The target was a DUF503 domain-containing protein from Myxococcia.

Target sequence: MVVGVCQISLSLPGVTSLKAKRSIIRKVLDRTANRFNVSVAEVGQQDAHRQATLGFAVVSGDRRHANSMLDSIAAFVEGSADAVVLDRSTELVSMGDVGDWTD

Starting minibinder sequence: MSIEEKVEELIEEIFSLPDEEKGDKVAKSLQESKEWVKEEGTEEAFEFQSVFLKELIAKAKKERKEKKKKKEKNQ

Folding the sequences together gives this model.
């Protein structure tokens, strides 16, 4: 069993208040959770008006499927927010299996 | 108990389990947190989910680094 996690940092050009940012991010999180079998939340930069850091996690029995899901979710989030991706990191952690997979 | 402390306990519980049980516990905990947010939508539920994901991501990164260190030591 594999847990895939991803952290993505977004720029939100055109957002001028923290209230507007939070509304946008809440909608993105809701849409993402409804579209995919995923746990997703804002995990950093909660006080920034024009930036957000989102985290998400998937569980799968297959590393390729977990990675494919994470890629699809990241693309969906980017499109949903009208955002510019600043940074993205992905980790796959084997839970009881010794994997050499490092991407 | 604060949300950070509750999450830390959950993370420690997960990673103290035998490897074969860790995945199921993570999956169940992620699902329960998601359901709590969906059903109640309280600030507490959202904060728990945020902190849990943040700490899970941090733990995953730490575990990958420790595996790299062990490989390098074993030559």
């Amino acid at each position: 069993m594999v847990v895939g996690v991803c952290q993505i940092s977004l720029s939100l050009p055109g957002v001028t208040s923290l209230k507007a940012k939070r509304s946008i991010i809440r909608k993105v999180l809701d849409r993402t959770a409804n579209r995919f079998n995923v746990s997703v939340a804002e995990v950093g930069q909660q006080d920034a008006h024009r930036q957000a850091t989102l985290g998400f996690a998937v569980v799968s029995g297959d590393r390729r499927h977990a990675n494919s899901m994470l890629d699809s979710i990241a693309a969906f989030v980017e499109g949903s927010a009208d955002a510019v991706v600043l940074d993205r990191s992905t980790e796959l952690v084997s839970m009881g299996d010794v994997g050499d997979w490092t991407d | 108990m604060s949300i950070e402390e509750k999450v830390e306990e959950l993370i420690e519980e997960i990673f103290s389990l035998p490897d074969e049980e860790k995945g199921d516990k993570v999956a169940k905990s992620l699902q329960e947190s998601k359901e709590w947010v969906k059903e109640e939508g309280t600030e507490e539920a959202f904060e728990f989910q945020s902190v849990f994901l943040k700490e899970l991501i941090a733990k995953a990164k730490k575990e990958r680094k420790e595996k790299k260190k062990k490989k390098e030591k074993n030559q």

All structures and outcomes described here were computed, and none was measured experimentally.

## Candidate 1

Two swaps were made in the starting binder, D19E in helix 2 and Q49E in helix 3. Asp19 had only grazed target Met95 and Gly96, while Gln49 rested against target Ala41. The modelled interface improved, and this candidate became the reference, the design against which further swaps were compared. Glu19 formed a backbone-to-backbone hydrogen bond with Gly96, and Glu49 added a hydrogen bond to target Ser39. Binder Lys34 and Leu53 also gained contacts, with target Asn37 and Phe56 respectively. The added bonds probably contributed, but neither swap was tested alone.

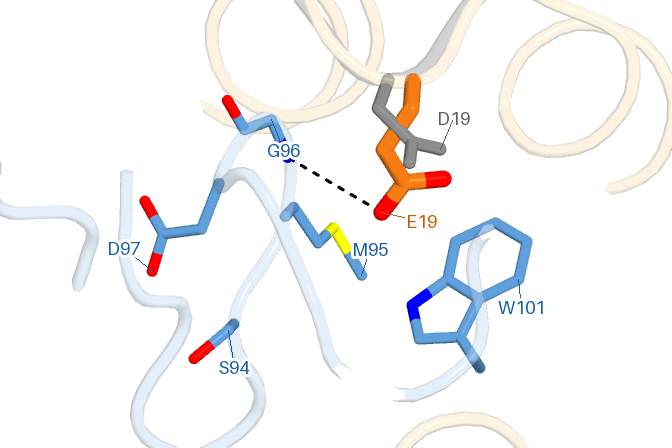
D19E near target Met95, Gly96 and Trp101, with the old side chain gray, the new one orange and target residues blue. Throughout, dashed lines are the polar contacts of just the one model drawn; some don't hold up in repeat predictions, and the text doesn't count them.

## Candidate 2

K61R and R64K exchanged basic residues in helix 3. Lys61 had hydrogen-bonded to target Gln7, and Arg64 had formed a salt bridge with target Glu91 while lying near target Arg63. The pair was predicted to be harmless but brought no gain, so the reference stood. Arg61 additionally bonded to target Ser89, and Lys64 kept the bridge while reaching target Leu92 and Val93. Either basic side chain apparently suited each position.

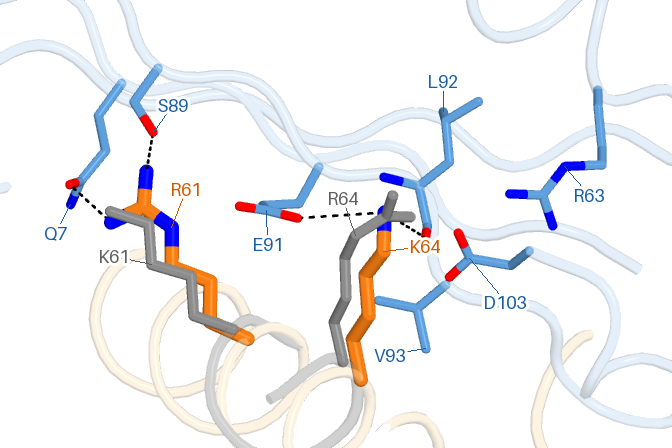
K61R and R64K with target Gln7, Ser89 and Glu91.

## Candidate 3

E49Y replaced the binder glutamate that bonded to target Ser39 and lay against Ala41. The swap was predicted to be severely harmful and was discarded. No reliable binding arrangement emerged, so the new contacts were unknown. A bulky ring may have fitted poorly against this target strand.

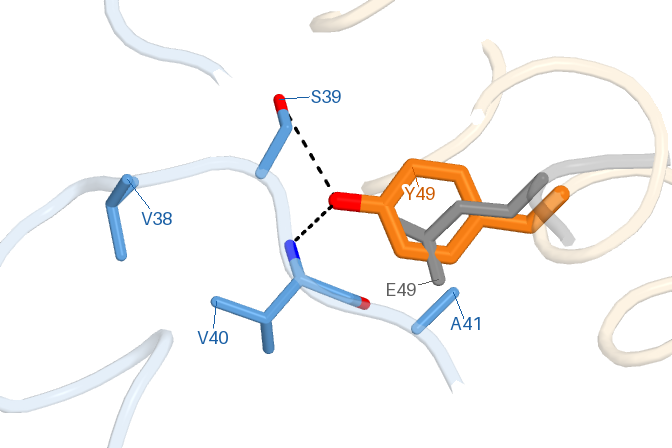
E49Y beside target Ser39, Val40 and Ala41.

## Candidate 4

E19D was combined with R64K. Binder Glu19 had bonded through its backbone to target Gly96, and Arg64 had paired with target Glu91. The modelled interface was essentially unchanged, and the reference was retained. Asp19 still touched Gly96 without the bond, and Lys64 preserved the salt bridge. This suggested that the backbone bond was dispensable and that Glu49 may have mattered more in candidate 1.

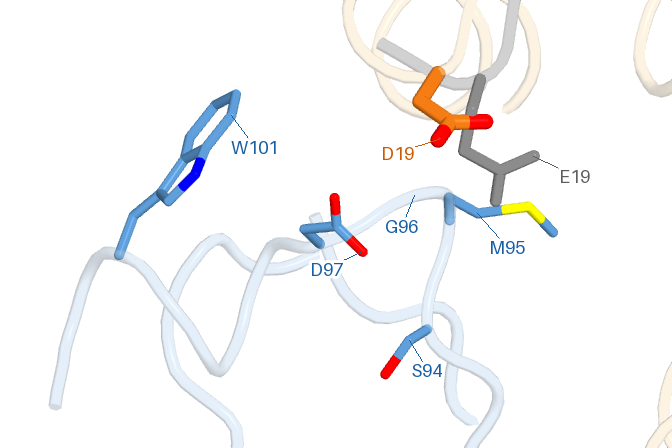
E19D near target Met95, Gly96 and Trp101.

## Candidate 5

E63M altered a helix 3 glutamate that lay against target Val93. The swap was predicted to be helpful, giving a new reference. Binder Met63 contacted both Val93 and target Met95. A flexible, nonpolar side chain probably covered this hydrophobic patch better than a charged one.

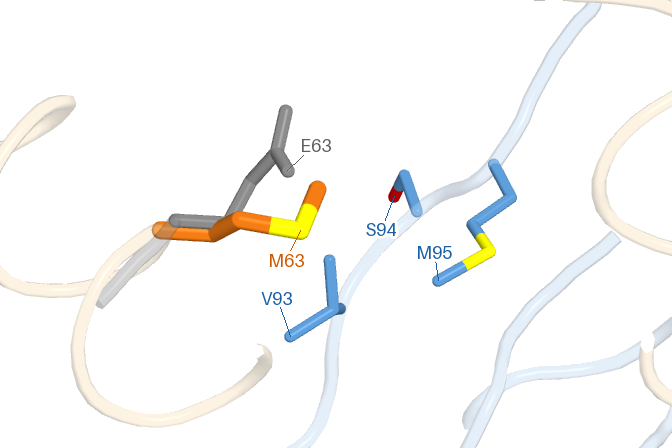
E63M beside target Val93, Ser94 and Met95.

## Candidate 6

G23A added a methyl group in helix 2, where glycine had made only marginal contact with target Met1, Val59 and Met95. It was predicted to be harmless, without advantage, and was not kept. Ala23 settled against both methionines, but the extra contact was perhaps too small to matter.

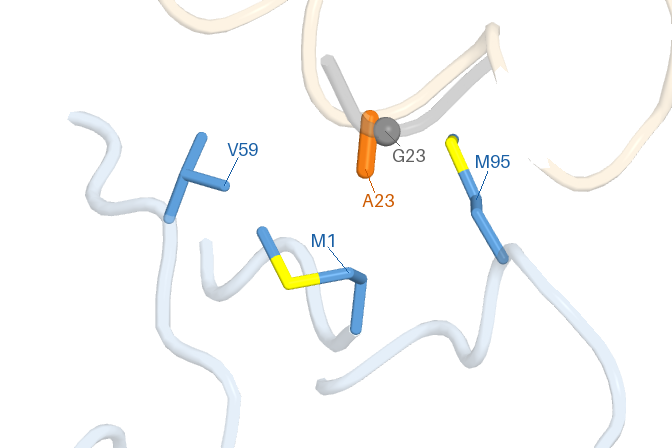
G23A with target Met1, Val59 and Met95.

## Candidate 7

E21Y in helix 2 was paired with R64K. Glu21 had no persistent target contact, whereas Arg64 formed the bridge to target Glu91. The modelled interface deteriorated sharply, and both swaps were dropped. The binder could not be placed with confidence. Lys64 had been tolerated twice, and the contacts offered no explanation.

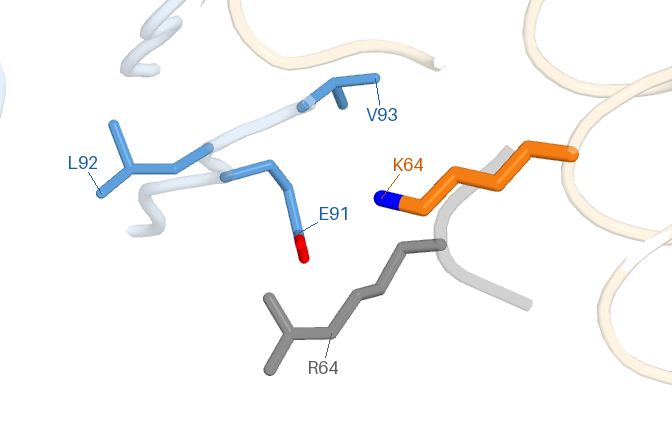
R64K, overlaid on the reference pose, with target Glu91, Leu92 and Val93.

## Candidate 8

F46Y and K61R both lay in helix 3, where Phe46 had rested on target Arg26 and Lys61 had bonded to target Gln7. Together they left the modelled interface about as good as the reference, which stayed. Tyr46 kept the Arg26 contact, and Arg61 again added a bond to target Ser89. Both swaps preserved the original chemistry, which probably explained the tolerance.

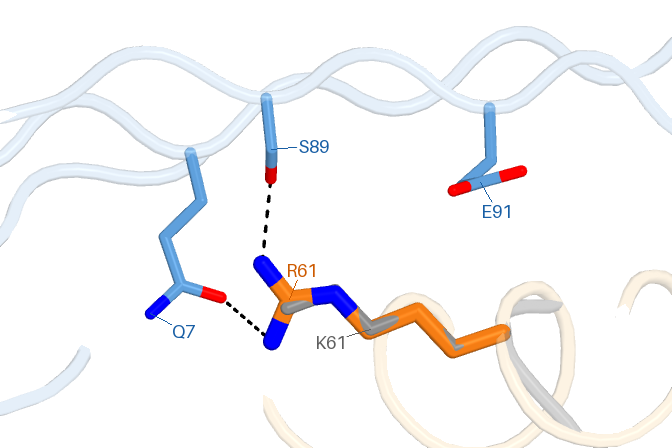
K61R with target Gln7, Ser89 and Glu91.

## Candidate 9

E21Y was combined with D24G in helix 2. Glu21 had no lasting contact with the target, and Asp24 only brushed target Met1. This pairing was predicted to be very harmful and was set aside. No dependable pose was obtained. Glycine may have destabilized the helix, although its effect was not isolated.

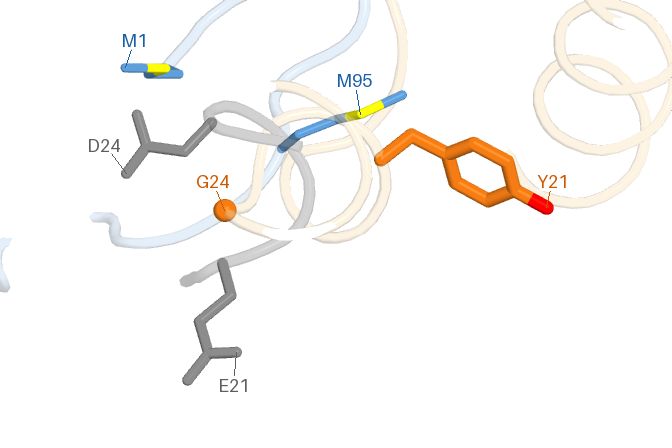
D24G and E21Y, overlaid on the reference pose, with target Met1 and Met95.

## Candidate 10

E21Y was next tested alone, at a binder position that had not engaged the target. The swap was predicted to be harmless, offered no benefit and was not adopted. Tyr21 likewise formed no stable contact. Tyrosine alone therefore did not account for the losses in candidates 7 and 9, which apparently depended on the accompanying swap or the combination.

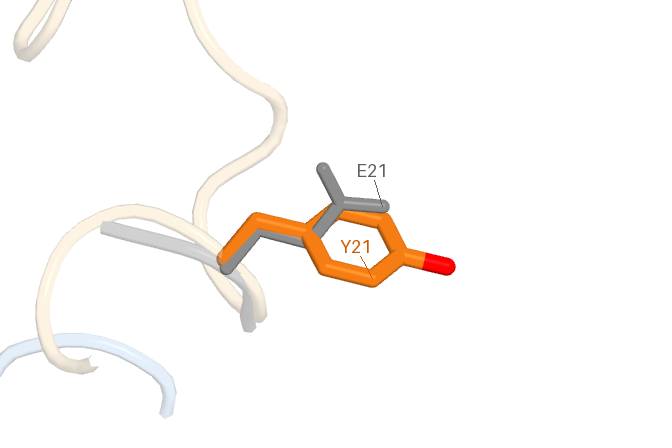
E21Y, with no target residue close enough to be drawn.

## Candidate 11

A60E and R64Q changed neighboring turns of helix 3. Ala60 had sat against target Val5, and Arg64 had paired with target Glu91. A large deterioration of the modelled interface followed, and the reference remained. Glu60 brought a negative charge close to Glu91, while Gln64 could not form the salt bridge. More distant contacts with target Asn37, Met95 and Gly96 were also lost. Replacing attraction with repulsion was the likely cause, though the two effects were not separated.

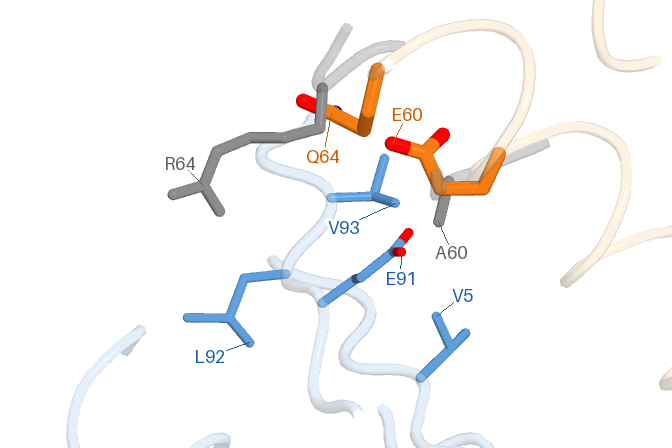
A60E and R64Q with target Val5, Glu91 and Val93.

## Candidate 12

E19R and S50R introduced two arginines. Binder Glu19 had hydrogen-bonded to the backbone of target Gly96, and Ser50 to that of target Glu42. The pair was predicted to be harmful and was rejected. Arg19 touched target Met95 and Gly96, and Arg50 touched Glu42, but the hydrogen bonds were gone. Since candidate 4 had tolerated losing the Gly96 bond, the loss at Ser50 or the added bulk and charge seemed likelier causes.

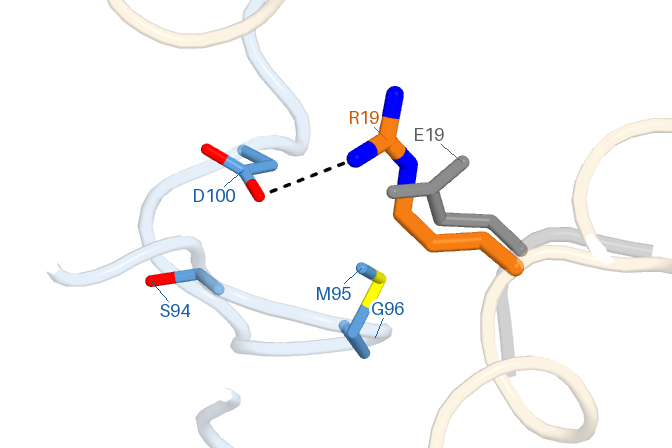
E19R near target Met95, Gly96 and Asp100.

## Candidate 13

F46Y was paired with E49H. Binder Phe46 had contacted target Arg26, and Glu49 had bonded to target Ser39. The modelled interface deteriorated, so neither swap was retained. Tyr46 held its contact, but His49 touched Ser39 without bonding, and binder Lys34 lost contacts with target Asn37. The earlier tolerance of Tyr46 pointed to histidine as the probable liability.

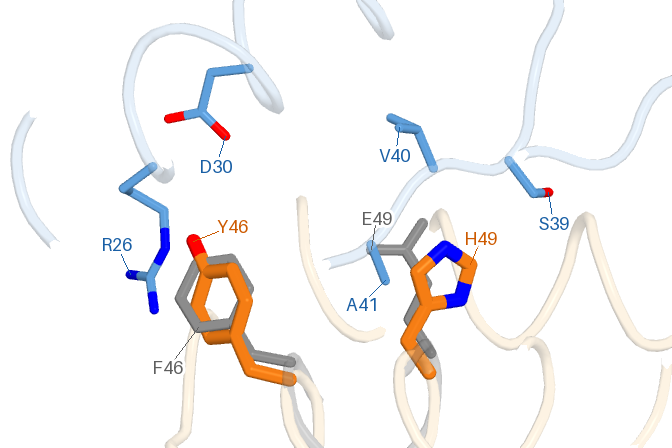
E49H and F46Y with target Arg26, Ser39 and Ala41.

## Candidate 14

F15L in helix 1 accompanied E49R. Phe15 had lain against target Met95, and Glu49 had supplied the bond to target Ser39. These swaps were predicted to be harmful, leaving the reference in place. Leu15 no longer held Met95, while Arg49 bonded to the backbone of target Val40 instead of Ser39. Binder Lys34 also lost packing against target Asn37 and Val38. Either swap could have been responsible.

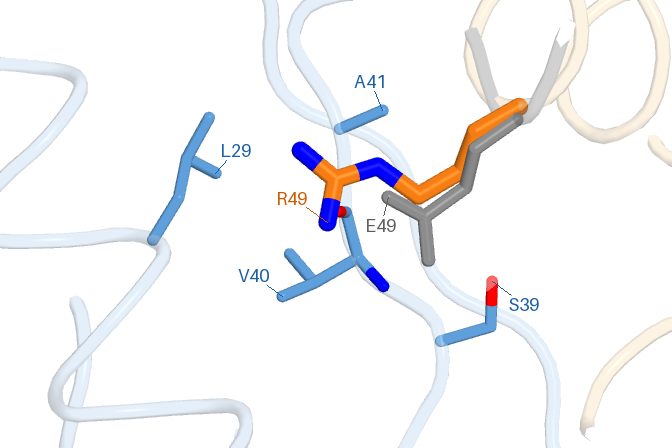
E49R beside target Ser39, Val40 and Ala41.

## Candidate 15

F46S and M63Q made two helix 3 positions polar. Phe46 had covered target Arg26, and Met63 had spanned target Val93 and Met95. The modelled interface deteriorated relative to the reference, which was kept. Ser46 had no consistent contact, Gln63 scarcely reached Val93, and intervening binder residues lost contacts with target Val5, Gln7 and Gly55. Reduced packing at both sites probably loosened the helix's fit.

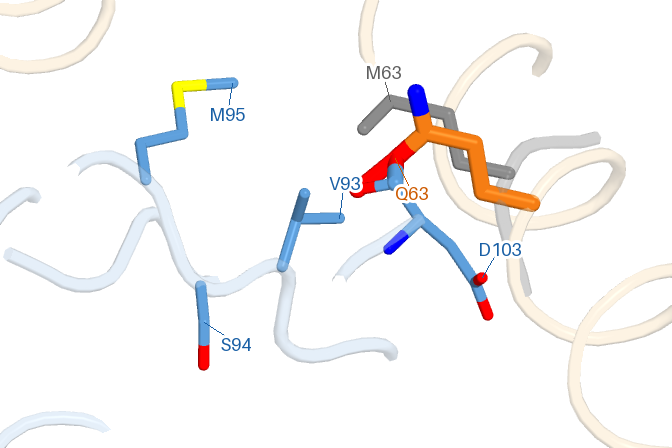
M63Q beside target Val93 and Met95.

## Candidate 16

L56K and I57L altered adjacent residues in helix 3. Leu56 had no steady partner on the target, whereas Ile57 sat on target Val5, Gln7 and Gly55. The combination was predicted to be strongly harmful and was abandoned. The complex could not be modelled confidently. Lysine may have disturbed the binder's own packing, or leucine may have fitted the strands poorly.

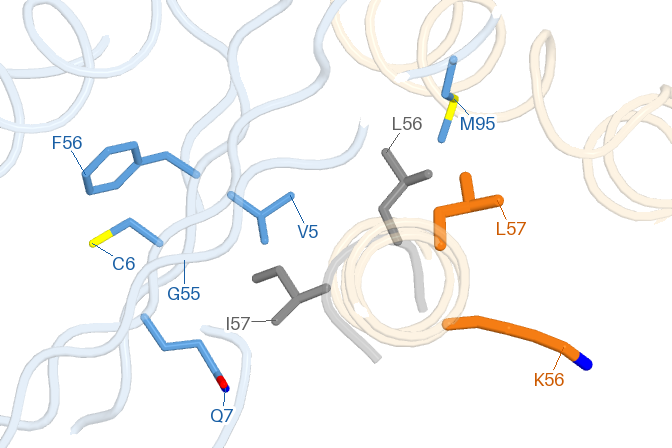
I57L and L56K, overlaid on the reference pose, with target Val5, Gln7 and Gly55.

## Candidate 17

F46Y was combined with A60V. Binder Phe46 had rested on target Arg26, and Ala60 on target Val5. The modelled interface improved, and both swaps entered the new reference. Tyr46 preserved its contact, while Val60 touched target Val93 as well as Val5. Fuller hydrophobic packing at position 60 was the likeliest reason, although A60V was not tested alone.

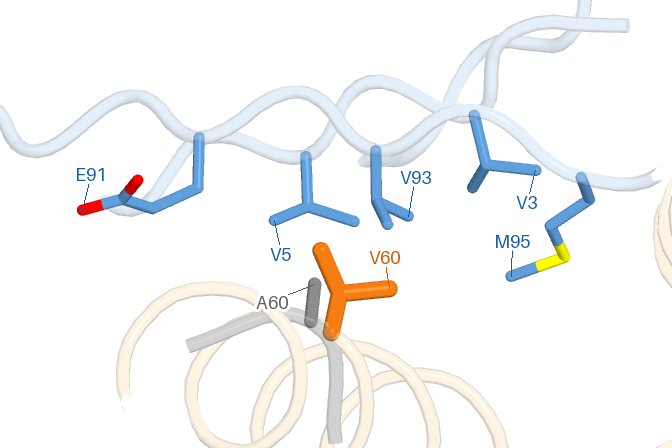
A60V with target Val5, Glu91 and Val93.

## Candidate 18

K61R was made alone, replacing the binder lysine that bonded to target Gln7. The modelled interface held level, and the reference kept its lysine. Arg61 bonded to both Gln7 and target Ser89. As before, the extra bond brought no evident gain, perhaps because it competed with water.

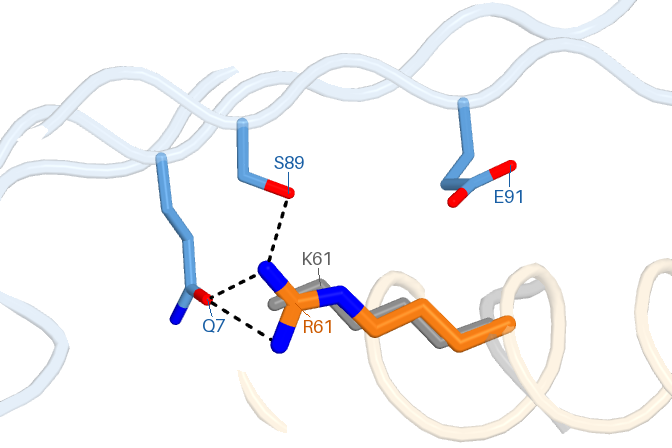
K61R with target Gln7, Ser89 and Glu91.

## Candidate 19

A27Q lengthened a helix 2 side chain that touched target Val59. It was predicted to be harmless but no better, and was not carried forward. Gln27 kept that contact, and binder Arg64 gained one with target Val93. The site apparently had room for a longer, polar residue.

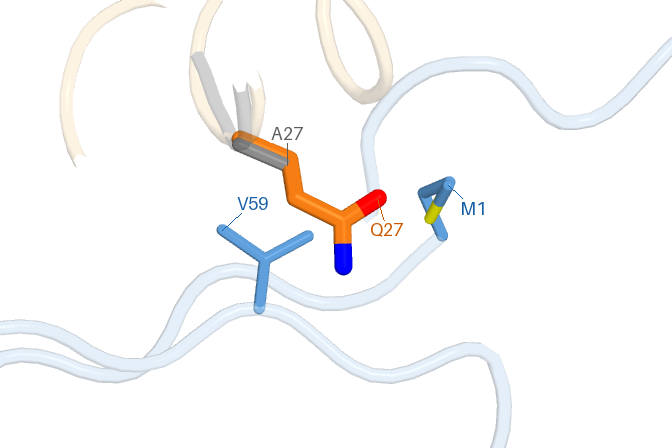
A27Q with target Met1 and Val59.

## Final design and target preferences

Candidate 17 was the best design, carrying D19E, F46Y, Q49E, A60V and E63M. Its modelled interface was confidently placed and far better than that of the starting design.

Final sequence: MSIEEKVEELIEEIFSLPEEEKGDKVAKSLQESKEWVKEEGTEEAYEFESVFLKELIAKVKKMRKEKKKKKEKNQ

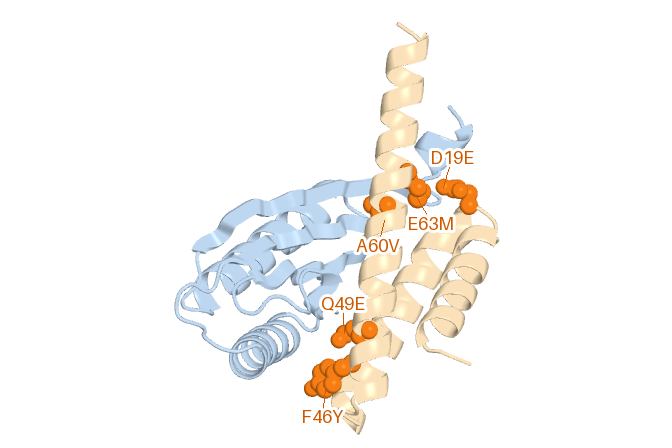
The final complex, with the target pale blue, the binder pale orange and side chains differing from the start as orange spheres.

The predictions favored nonpolar coverage of the target's strands. Binder Val60 and Met63 covered target Val5, Val93 and Met95, while Phe15 and Val26 also met Met95. Binder Leu30, Leu53 and Ile57 carried the central packing, across target Ser39 to Ala41 and Gly55 to Ala57. An aromatic residue at binder position 46 suited target Arg26.

Among polar contacts, the predictions favored binder Glu49 at target Ser39, Ser50 at the Glu42 backbone, and lysine or arginine at positions 61 and 64, facing target Gln7 and Glu91. Binder Lys34 bonded to target Asn37 but was never varied. Either acidic residue served at binder position 19, and extra contacts at positions 23 and 61 brought no predicted benefit.

The clearest swap to avoid was tyrosine at binder position 49. Paired swaps also argued, less decisively, against histidine or arginine there, negative charge or a lost salt bridge near target Glu91, and polar replacements that gave up packing at binder positions 46 and 63. The same caution applied to changing binder Phe15, Asp24, Ser50, Leu56 or Ile57.